Biochemist: The target is the bacterial Co2+/Mg2+ efflux protein ApaG: MSVKNNNISIKVISHFVKSRSSPENSIFLFSYDVKIKNNGDSEVQLLSRYWHIQDGDGNVEEVRGPGVIGLQPLIKPRMTFEYSSFCPLKTPLGIMSGSYQMKLKSEETFDAPIPAFSLHATEHID

The starting nanobody, numbered sequentially along its chain, is: QVQLVESVGGLVQPGDSLRLSCAASGPFSRIYGVAWFRQVPGKEREFVSHISWGGAKLYADSVEGRFTISRDSAKRTVYLQMNTLAPEDTAAYYCAAQYKPGSDLTSTGEFDSWGQGTLVTVSS

A model of the two together, with the target as the first chain:
């Protein structure tokens, strides 16, 4: 097995979705675009996701589930997989982080960490 | 039976952009995803990009950052925006639809319906 630490690159960009948010009702919707690139020599299959979501009041929600958006993609060496999803918060600020559980051809699994990124509503400057 | 029709390709210069479309007709609800493949004479079909109906995308290394796949569900059409074209992108481009979820989206065997193909030529 030739999988090395950090051979999976994960980048996330978030956006505030103003048209589907209602600050007066404490609804702040964010979208996030994920890019997963396999820089390793072996293919991996994304099995499951884990998200740690902290809002501006310090409340934490954790999400675990199979795949992403109903998929468990096989990502071959040097390929890039992209998807988007949404995260509702009750506050205009928050932080997301997590991991993807990946499976090698050997059936061995590992977690690919998702670097923490901020959720920030552009119309809230406090 | 889903039928796929690619737009007309073209002859372009290096650095140019071109947008291909793939229109689906028939039982659209059967489609789990659409891919673009390309083929240079004498070589096997090469995976380019894939989009699932949920919006997830997959790109081959050779096109990542230059090509963008997208869809318009109302028009039942998938697009391939090809930017910064180079002579190496010259090929017949095929769209293909899959009717069942699959893990290896780069394999031609995962796709059930194929378009007729359209030629893109990038000259100097």
């Amino acid at each position: 097995m030739s999988v090395k630490n950090n051979n999976i690159s994960i980048k996330v960009i978030s956006h505030f979705v103003k048209s589907r948010s209602s600050p007066e009702n404490s609804i702040f919707l964010f979208s996030y675009d994920v890019k997963i690139k396999n820089n390793g020599d072996s293919e991996v299959q994304l099995l499951s996701r884990y998200w740690h979501i902290q809002d501006g009041d310090g409340n934490v929600e954790e999400v675990r589930g199979p795949g992403v958006i109903g998929l468990q993609p096989l990502i071959k060496p040097r390929m890039t997989f992209e998807y988007s999803s949404f995260c509702p918060l009750k506050t205009p600020l928050g932080i997301m982080s997590g991991s993807y559980q990946m499976k090698l051809k050997s059936e061995e699994t590992f977690d690919a960490p998702i670097p923490a990124f901020s959720l920030h509503a552009t119309e809230h400057i406090d | 039976q889903v039928q796929l029709v690619e737009s007309v390709g073209g002859l372009v210069q290096p650095g140019d952009s071109l947008r291909l479309s793939c229109a689906a007709s028939g039982p659209f609800s059967r489609i789990y995803g659409v891919a673009w493949f390309r083929q240079v004479p004498g070589k096997e079909r090469e995976f380019v990009s894939h989009i699932s109906w949920g919006g997830a995308k997959l790109y081959a290394d050779s096109v990542e950052g230059r090509f963008t796949i997208s869809r318009d569900s109302a028009k039942r059409t998938v697009y391939l925006q090809m930017n910064t074209l180079a002579p190496e992108d010259t090929a017949a481009y095929y769209c293909a639809a899959q009717y069942k979820p699959g893990s290896d989206l780069t394999s031609t065997g995962e796709f059930d319906s194929w378009g007729q193909g359209t030629l893109v030529t990038v000259s100097s």

Structural biologist: All the structures and binding effects we discuss are computed predictions, not measurements.

Biochemist: What does D104E do in the binder's CDR3?

Structural biologist: D104 rests against the target's L74 and forms a salt bridge with its K76. The mutation is predicted to be deleterious, so the starting design remains the running best. The variant cannot be placed reliably on the target. Glutamate keeps the charge, so its extra length may be the difficulty.

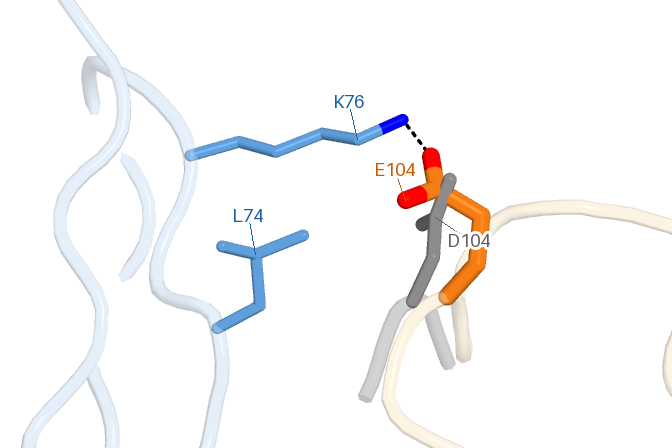
D104E beside the target's L74 and K76, with the old side chain gray, the new one orange and target residues blue. Throughout, dashed lines are the polar contacts of just the one model drawn; the discussion ignores those that don't recur across predictions.

Biochemist: And F111L, further along CDR3?

Structural biologist: F111 has no consistent contact with ApaG. Predicted affinity rises, and this becomes the running best. Leucine makes no steady contact either, so the interface does not explain the gain.

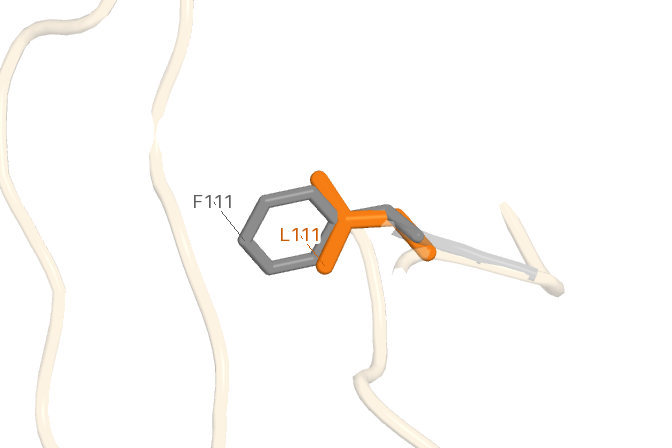
F111L, with no target residue near enough to draw.

Biochemist: What about D104N with L105M?

Structural biologist: D104 has its contacts with L74 and K76, while the binder's L105 only grazes the target's F81. The pair is predicted to be neutral and is not kept. N104 still lies against L74 and M105 packs against F81, but salt bridges are lost both at 104 and between the binder's D61 and the target's R78. Better packing may offset those losses, or size may matter more than charge at 104.

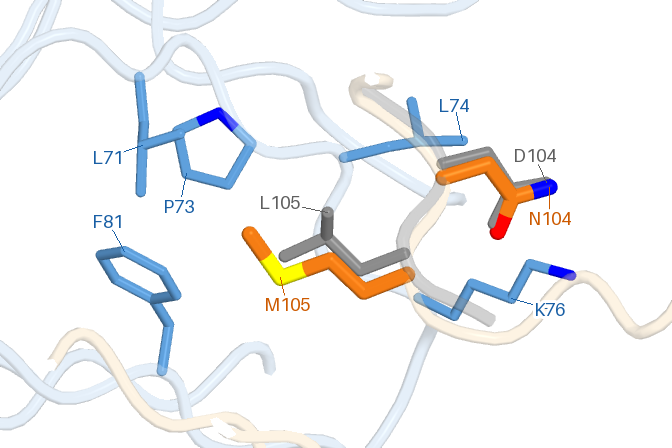
D104N and L105M with the target's L71, P73, L74, K76 and F81.

Biochemist: How does G54L fare in CDR2?

Structural biologist: G54 just brushes the target's I69. The variant is predicted to bind far worse than the running best, even though leucine settles against I69 and L71. Added hydrophobic contact is no guarantee: the loop may need glycine's small size or backbone freedom.

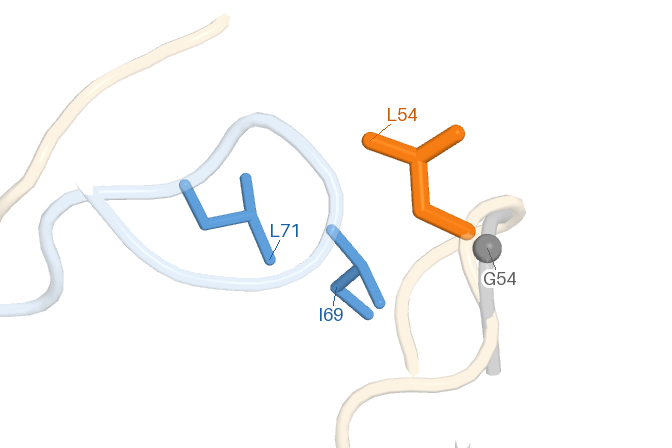
G54L next to the target's I69 and L71.

Biochemist: Suppose S103Q and T106E come together in CDR3.

Structural biologist: S103 hydrogen-bonds to the target's Q45 and the backbone of Q72, and pairs backbone to backbone with L74. T106 hydrogen-bonds to K76 and leans on M79. The combination is expected to reduce affinity sharply, and no dependable bound structure emerges. Longer side chains may overshoot these close partners, though I cannot apportion the blame.

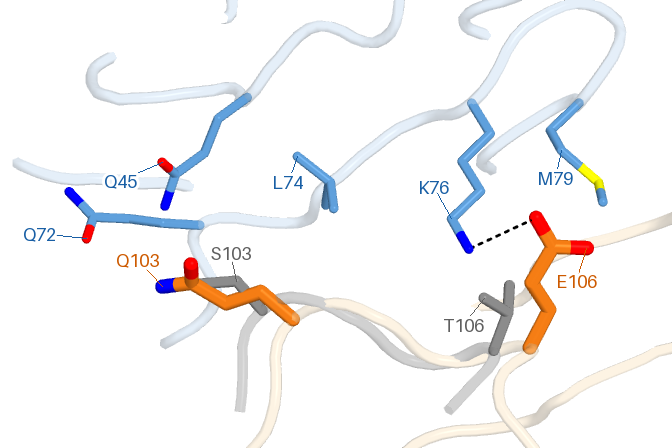
S103Q and T106E with the target's Q45, Q72, L74, K76 and M79.

Biochemist: What happens when A56I accompanies D104E?

Structural biologist: A56, in CDR2, nestles against the target's I69 and F81, and D104 meets L74 and K76. Predicted affinity falls steeply, and the binding arrangement is uncertain. Isoleucine may crowd the space alanine occupies, but D104E is already unfavorable alone.

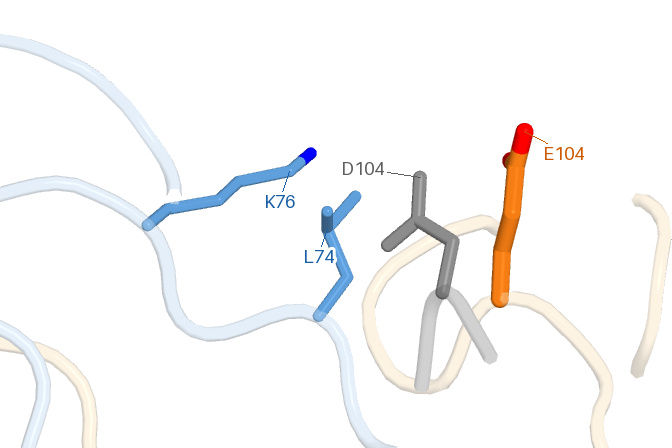
D104E near the target's L74 and K76, with the variant superimposed on the earlier design's pose.

Biochemist: And S52N together with D104W?

Structural biologist: S52, in CDR2, lightly touches the target's L71, while D104 bridges to K76 beside L74. This variant is predicted to be strongly deleterious, with no trustworthy placement on ApaG. Tryptophan removes the charge and adds considerable bulk, which fits a size limit at 104, although S52N could contribute.

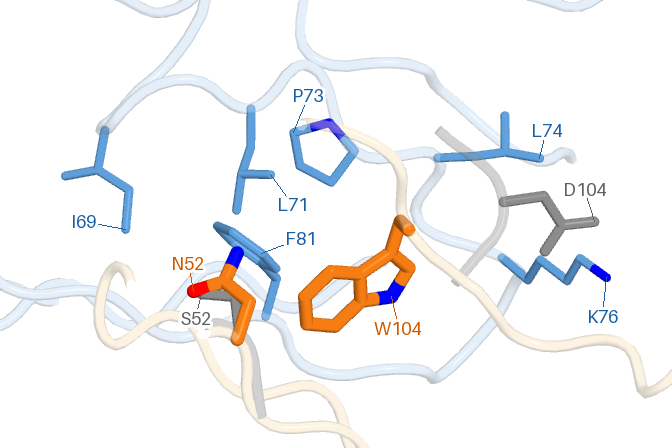
D104W and S52N overlaid on the earlier design's pose, with the target's I69, L71, P73, L74, K76 and F81.

Biochemist: Where do Y99L and G109S take us?

Structural biologist: Both are in CDR3, where neither original residue keeps a contact with the target. The pair is expected to enhance affinity and joins F111L in the running best. Neither replacement engages ApaG steadily. An effect on loop shape is possible, but the contacts give no reason and neither mutation can be credited alone.

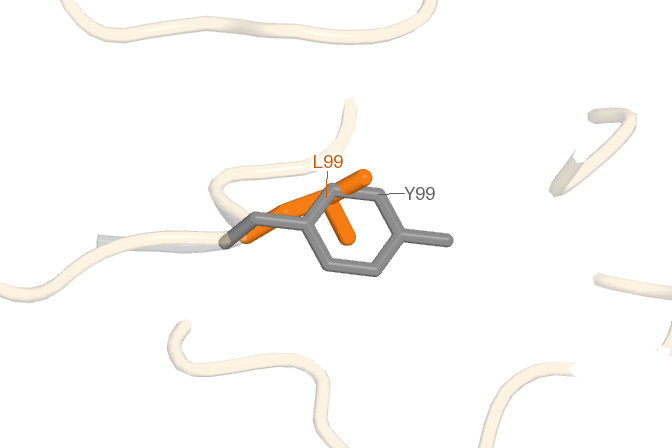
Y99L, with no target residue within drawing range.

Biochemist: What comes of W53D plus G54L in CDR2?

Structural biologist: W53 has no lasting target contact, and G54 skims I69. The variant is predicted to bind much worse. D53 likewise finds no steady partner, L54 presses on I69, and the binder's D61 gains a backbone hydrogen bond with the target's R78. G54L alone carries a large predicted penalty, so it could account for this one.

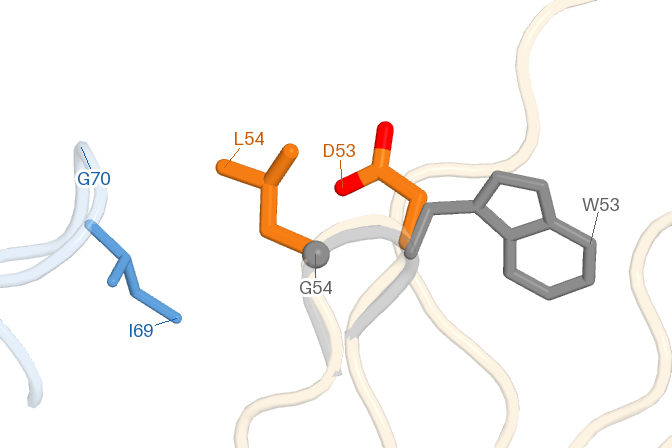
G54L and W53D with the target's I69 and G70.

Biochemist: How about Y32L in CDR1?

Structural biologist: Y32 makes no regular contact with ApaG. Predicted affinity drops greatly, and the complex can no longer be modelled with confidence. The contacts do not explain this; perhaps the aromatic ring supports the nanobody's own loops.

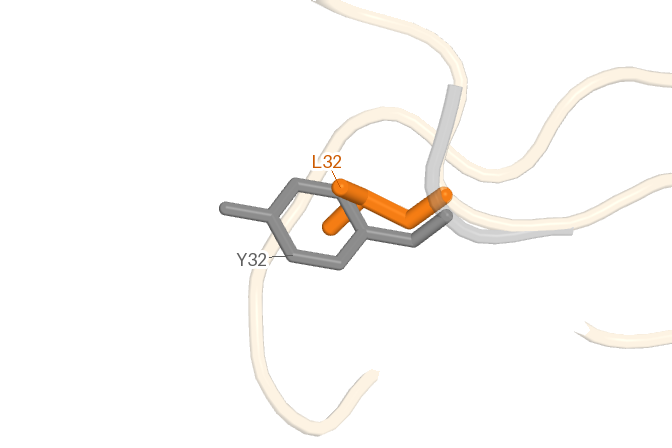
Y32L superimposed on the earlier design's pose, with no target residue close enough to show.

Biochemist: And P101K in CDR3?

Structural biologist: P101 has no stable partner on the target. The mutation is predicted to be neutral, leaving the running best unchanged. Lysine makes only a glancing contact with the target's G70, probably too little to matter.

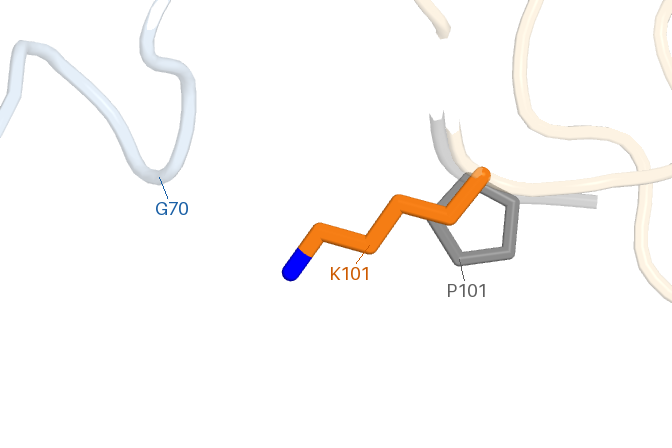
P101K near the target's G70.

Biochemist: What if L58H is paired with S103N?

Structural biologist: L58, in CDR2, lies against the target's M79 and F81, and S103 bonds to Q45, Q72 and L74. Together the mutations are expected to reduce affinity severely, and the binder's position is left unclear. Histidine may be too polar for that hydrophobic patch, and asparagine too large for serine's place. Either could be responsible.

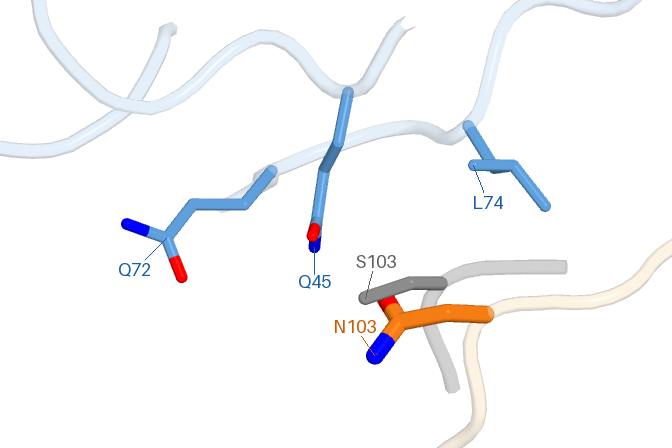
S103N overlaid on the earlier design's pose, with the target's Q45, Q72 and L74.

Biochemist: What does T106A do by itself?

Structural biologist: T106 offers a hydrogen bond to the target's K76 and packs against M79. The variant is predicted to bind far worse, and yields no reliable complex. Alanine lacks both the hydroxyl and the branching methyl, which suggests threonine's combination of polarity and compact shape matters here.

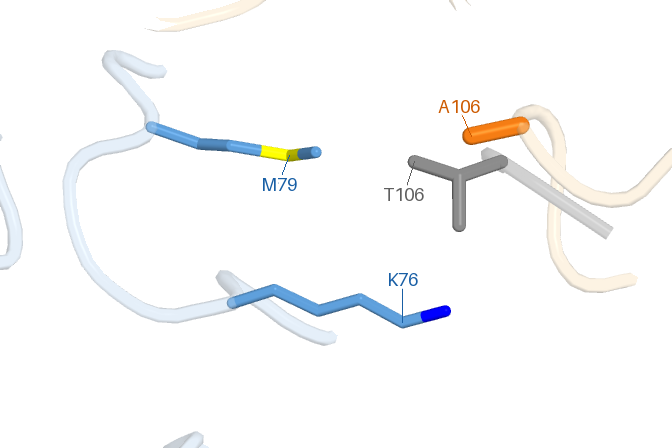
T106A beside the target's K76 and M79, with the variant placed on the earlier design's pose.

Biochemist: How does W53D fare with Q98R?

Structural biologist: Neither W53 in CDR2 nor Q98 in CDR3 touches the target consistently. The pair is predicted to be beneficial, and both enter the running best. The new residues also lack steady contacts, leaving the gain unexplained and the credit undivided. D53 is tolerated in this setting, which strengthens the suspicion of G54L in their earlier pairing.

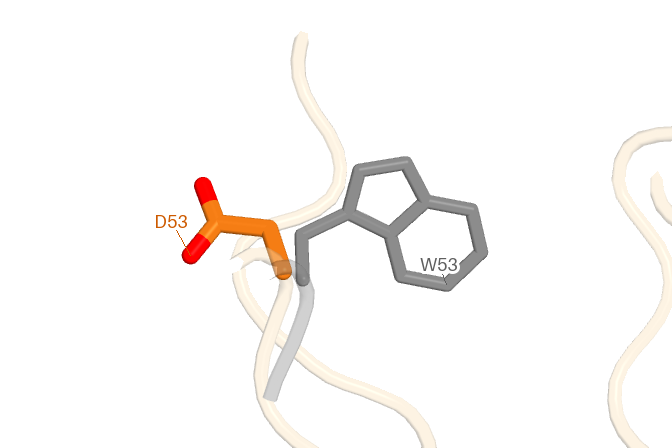
W53D, with no target residue near enough to appear.

Biochemist: What about L58N and Y59K in CDR2?

Structural biologist: L58 covers the target's M79 and F81, while Y59 shares a backbone hydrogen bond with T80 and rests on E82. Predicted affinity falls a long way. K59 keeps the backbone bond and adds a salt bridge to E82, but N58 merely brushes L74, M79, T80 and F81. Elsewhere in the binder, D61 gains a backbone bond with R78, E64 leaves T80, and S103 loses its bonds to Q45 and Q72. The new charge pair apparently cannot repay the lost packing and hydrogen bonds.

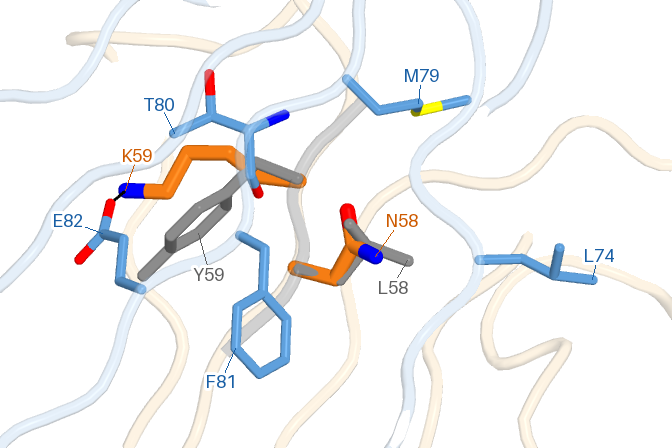
Y59K and L58N with the target's L74, M79, T80, F81 and E82.

Biochemist: And A56F with Y59S?

Structural biologist: A56 sits against the target's I69 and F81, and Y59 contacts T80 and E82. The combination is predicted to be highly deleterious, with no convincing docked structure. Phenylalanine may be too bulky at 56, and serine gives up the ring that lies on E82, but their effects cannot be separated.

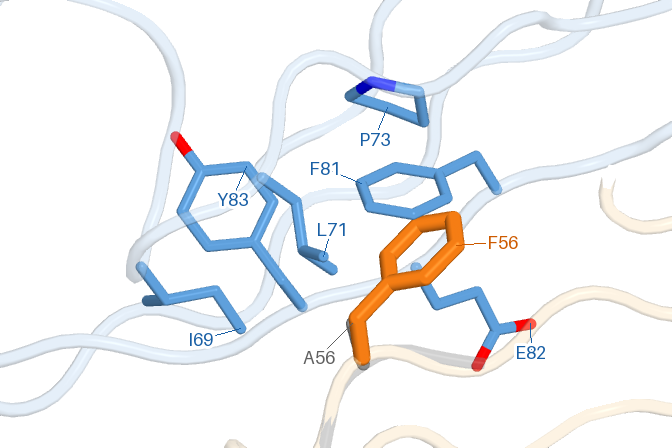
A56F superimposed on the earlier design's pose, with the target's I69, L71, P73, F81, E82 and Y83.

Biochemist: What happens with G54S and L58I?

Structural biologist: G54 grazes the target's I69, and L58 packs against M79 and F81. This pair is expected to reduce affinity greatly. The nanobody docks differently, with S54 against the target's K90 and I58 against L29 and F86. Losing glycine's freedom or moving leucine's branch point may upset the original fit, so even modest changes look risky here.

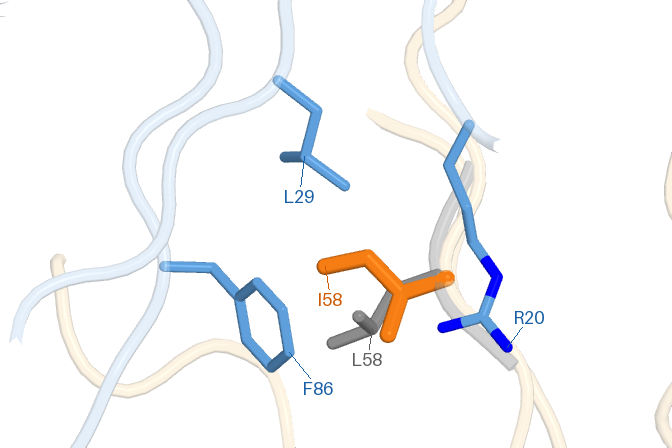
L58I with the target's R20, L29 and F86, the old binder overlaid on the new pose.

Biochemist: Which design is best overall?

Structural biologist: The one carrying W53D, Q98R, Y99L, G109S and F111L. It is predicted to bind far better than the start, with a confidently modelled interface, although none of the five mutated residues contacts ApaG steadily.

Its sequence is: QVQLVESVGGLVQPGDSLRLSCAASGPFSRIYGVAWFRQVPGKEREFVSHISDGGAKLYADSVEGRFTISRDSAKRTVYLQMNTLAPEDTAAYYCAARLKPGSDLTSTSELDSWGQGTLVTVSS

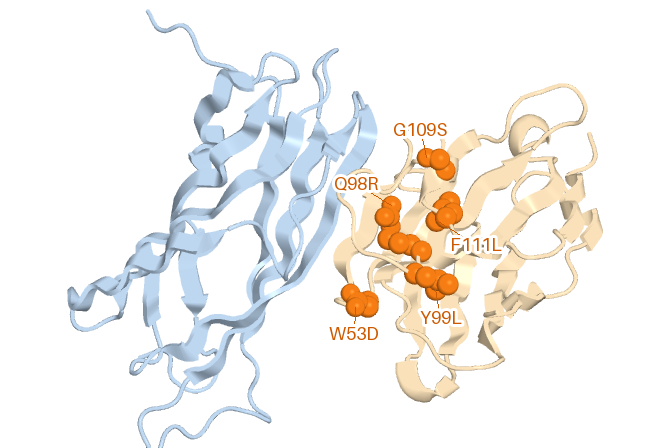
The whole final complex, with the target pale blue, the binder pale orange and side chains that differ from the start as orange spheres.

Biochemist: So what does this target want from a binder?

Structural biologist: The predictions favor preserving two contact regions. In the first, the binder's K57 and Y59 pair through their backbones with the target's strand at E82 and T80, while A56, L58 and framework residue F47 cover the hydrophobic patch of I69, M79 and F81. That appears to call for a small residue at 56, leucine at 58 and an aromatic ring at 59, though the evidence comes from paired mutations. Nearby, the binder's D61 forms a salt bridge with the target's K37.

In the second, CDR3 meets the target's Q45, Q72, L74 and K76 with short polar side chains: serine at 103, aspartate or possibly asparagine at 104, and threonine at 106.

The predictions argue against enlarging those three residues, trimming T106, putting polar groups at 58, or replacing G54 or Y32. The favored changes lie at loop positions without steady target contact, and leave both contact regions in place.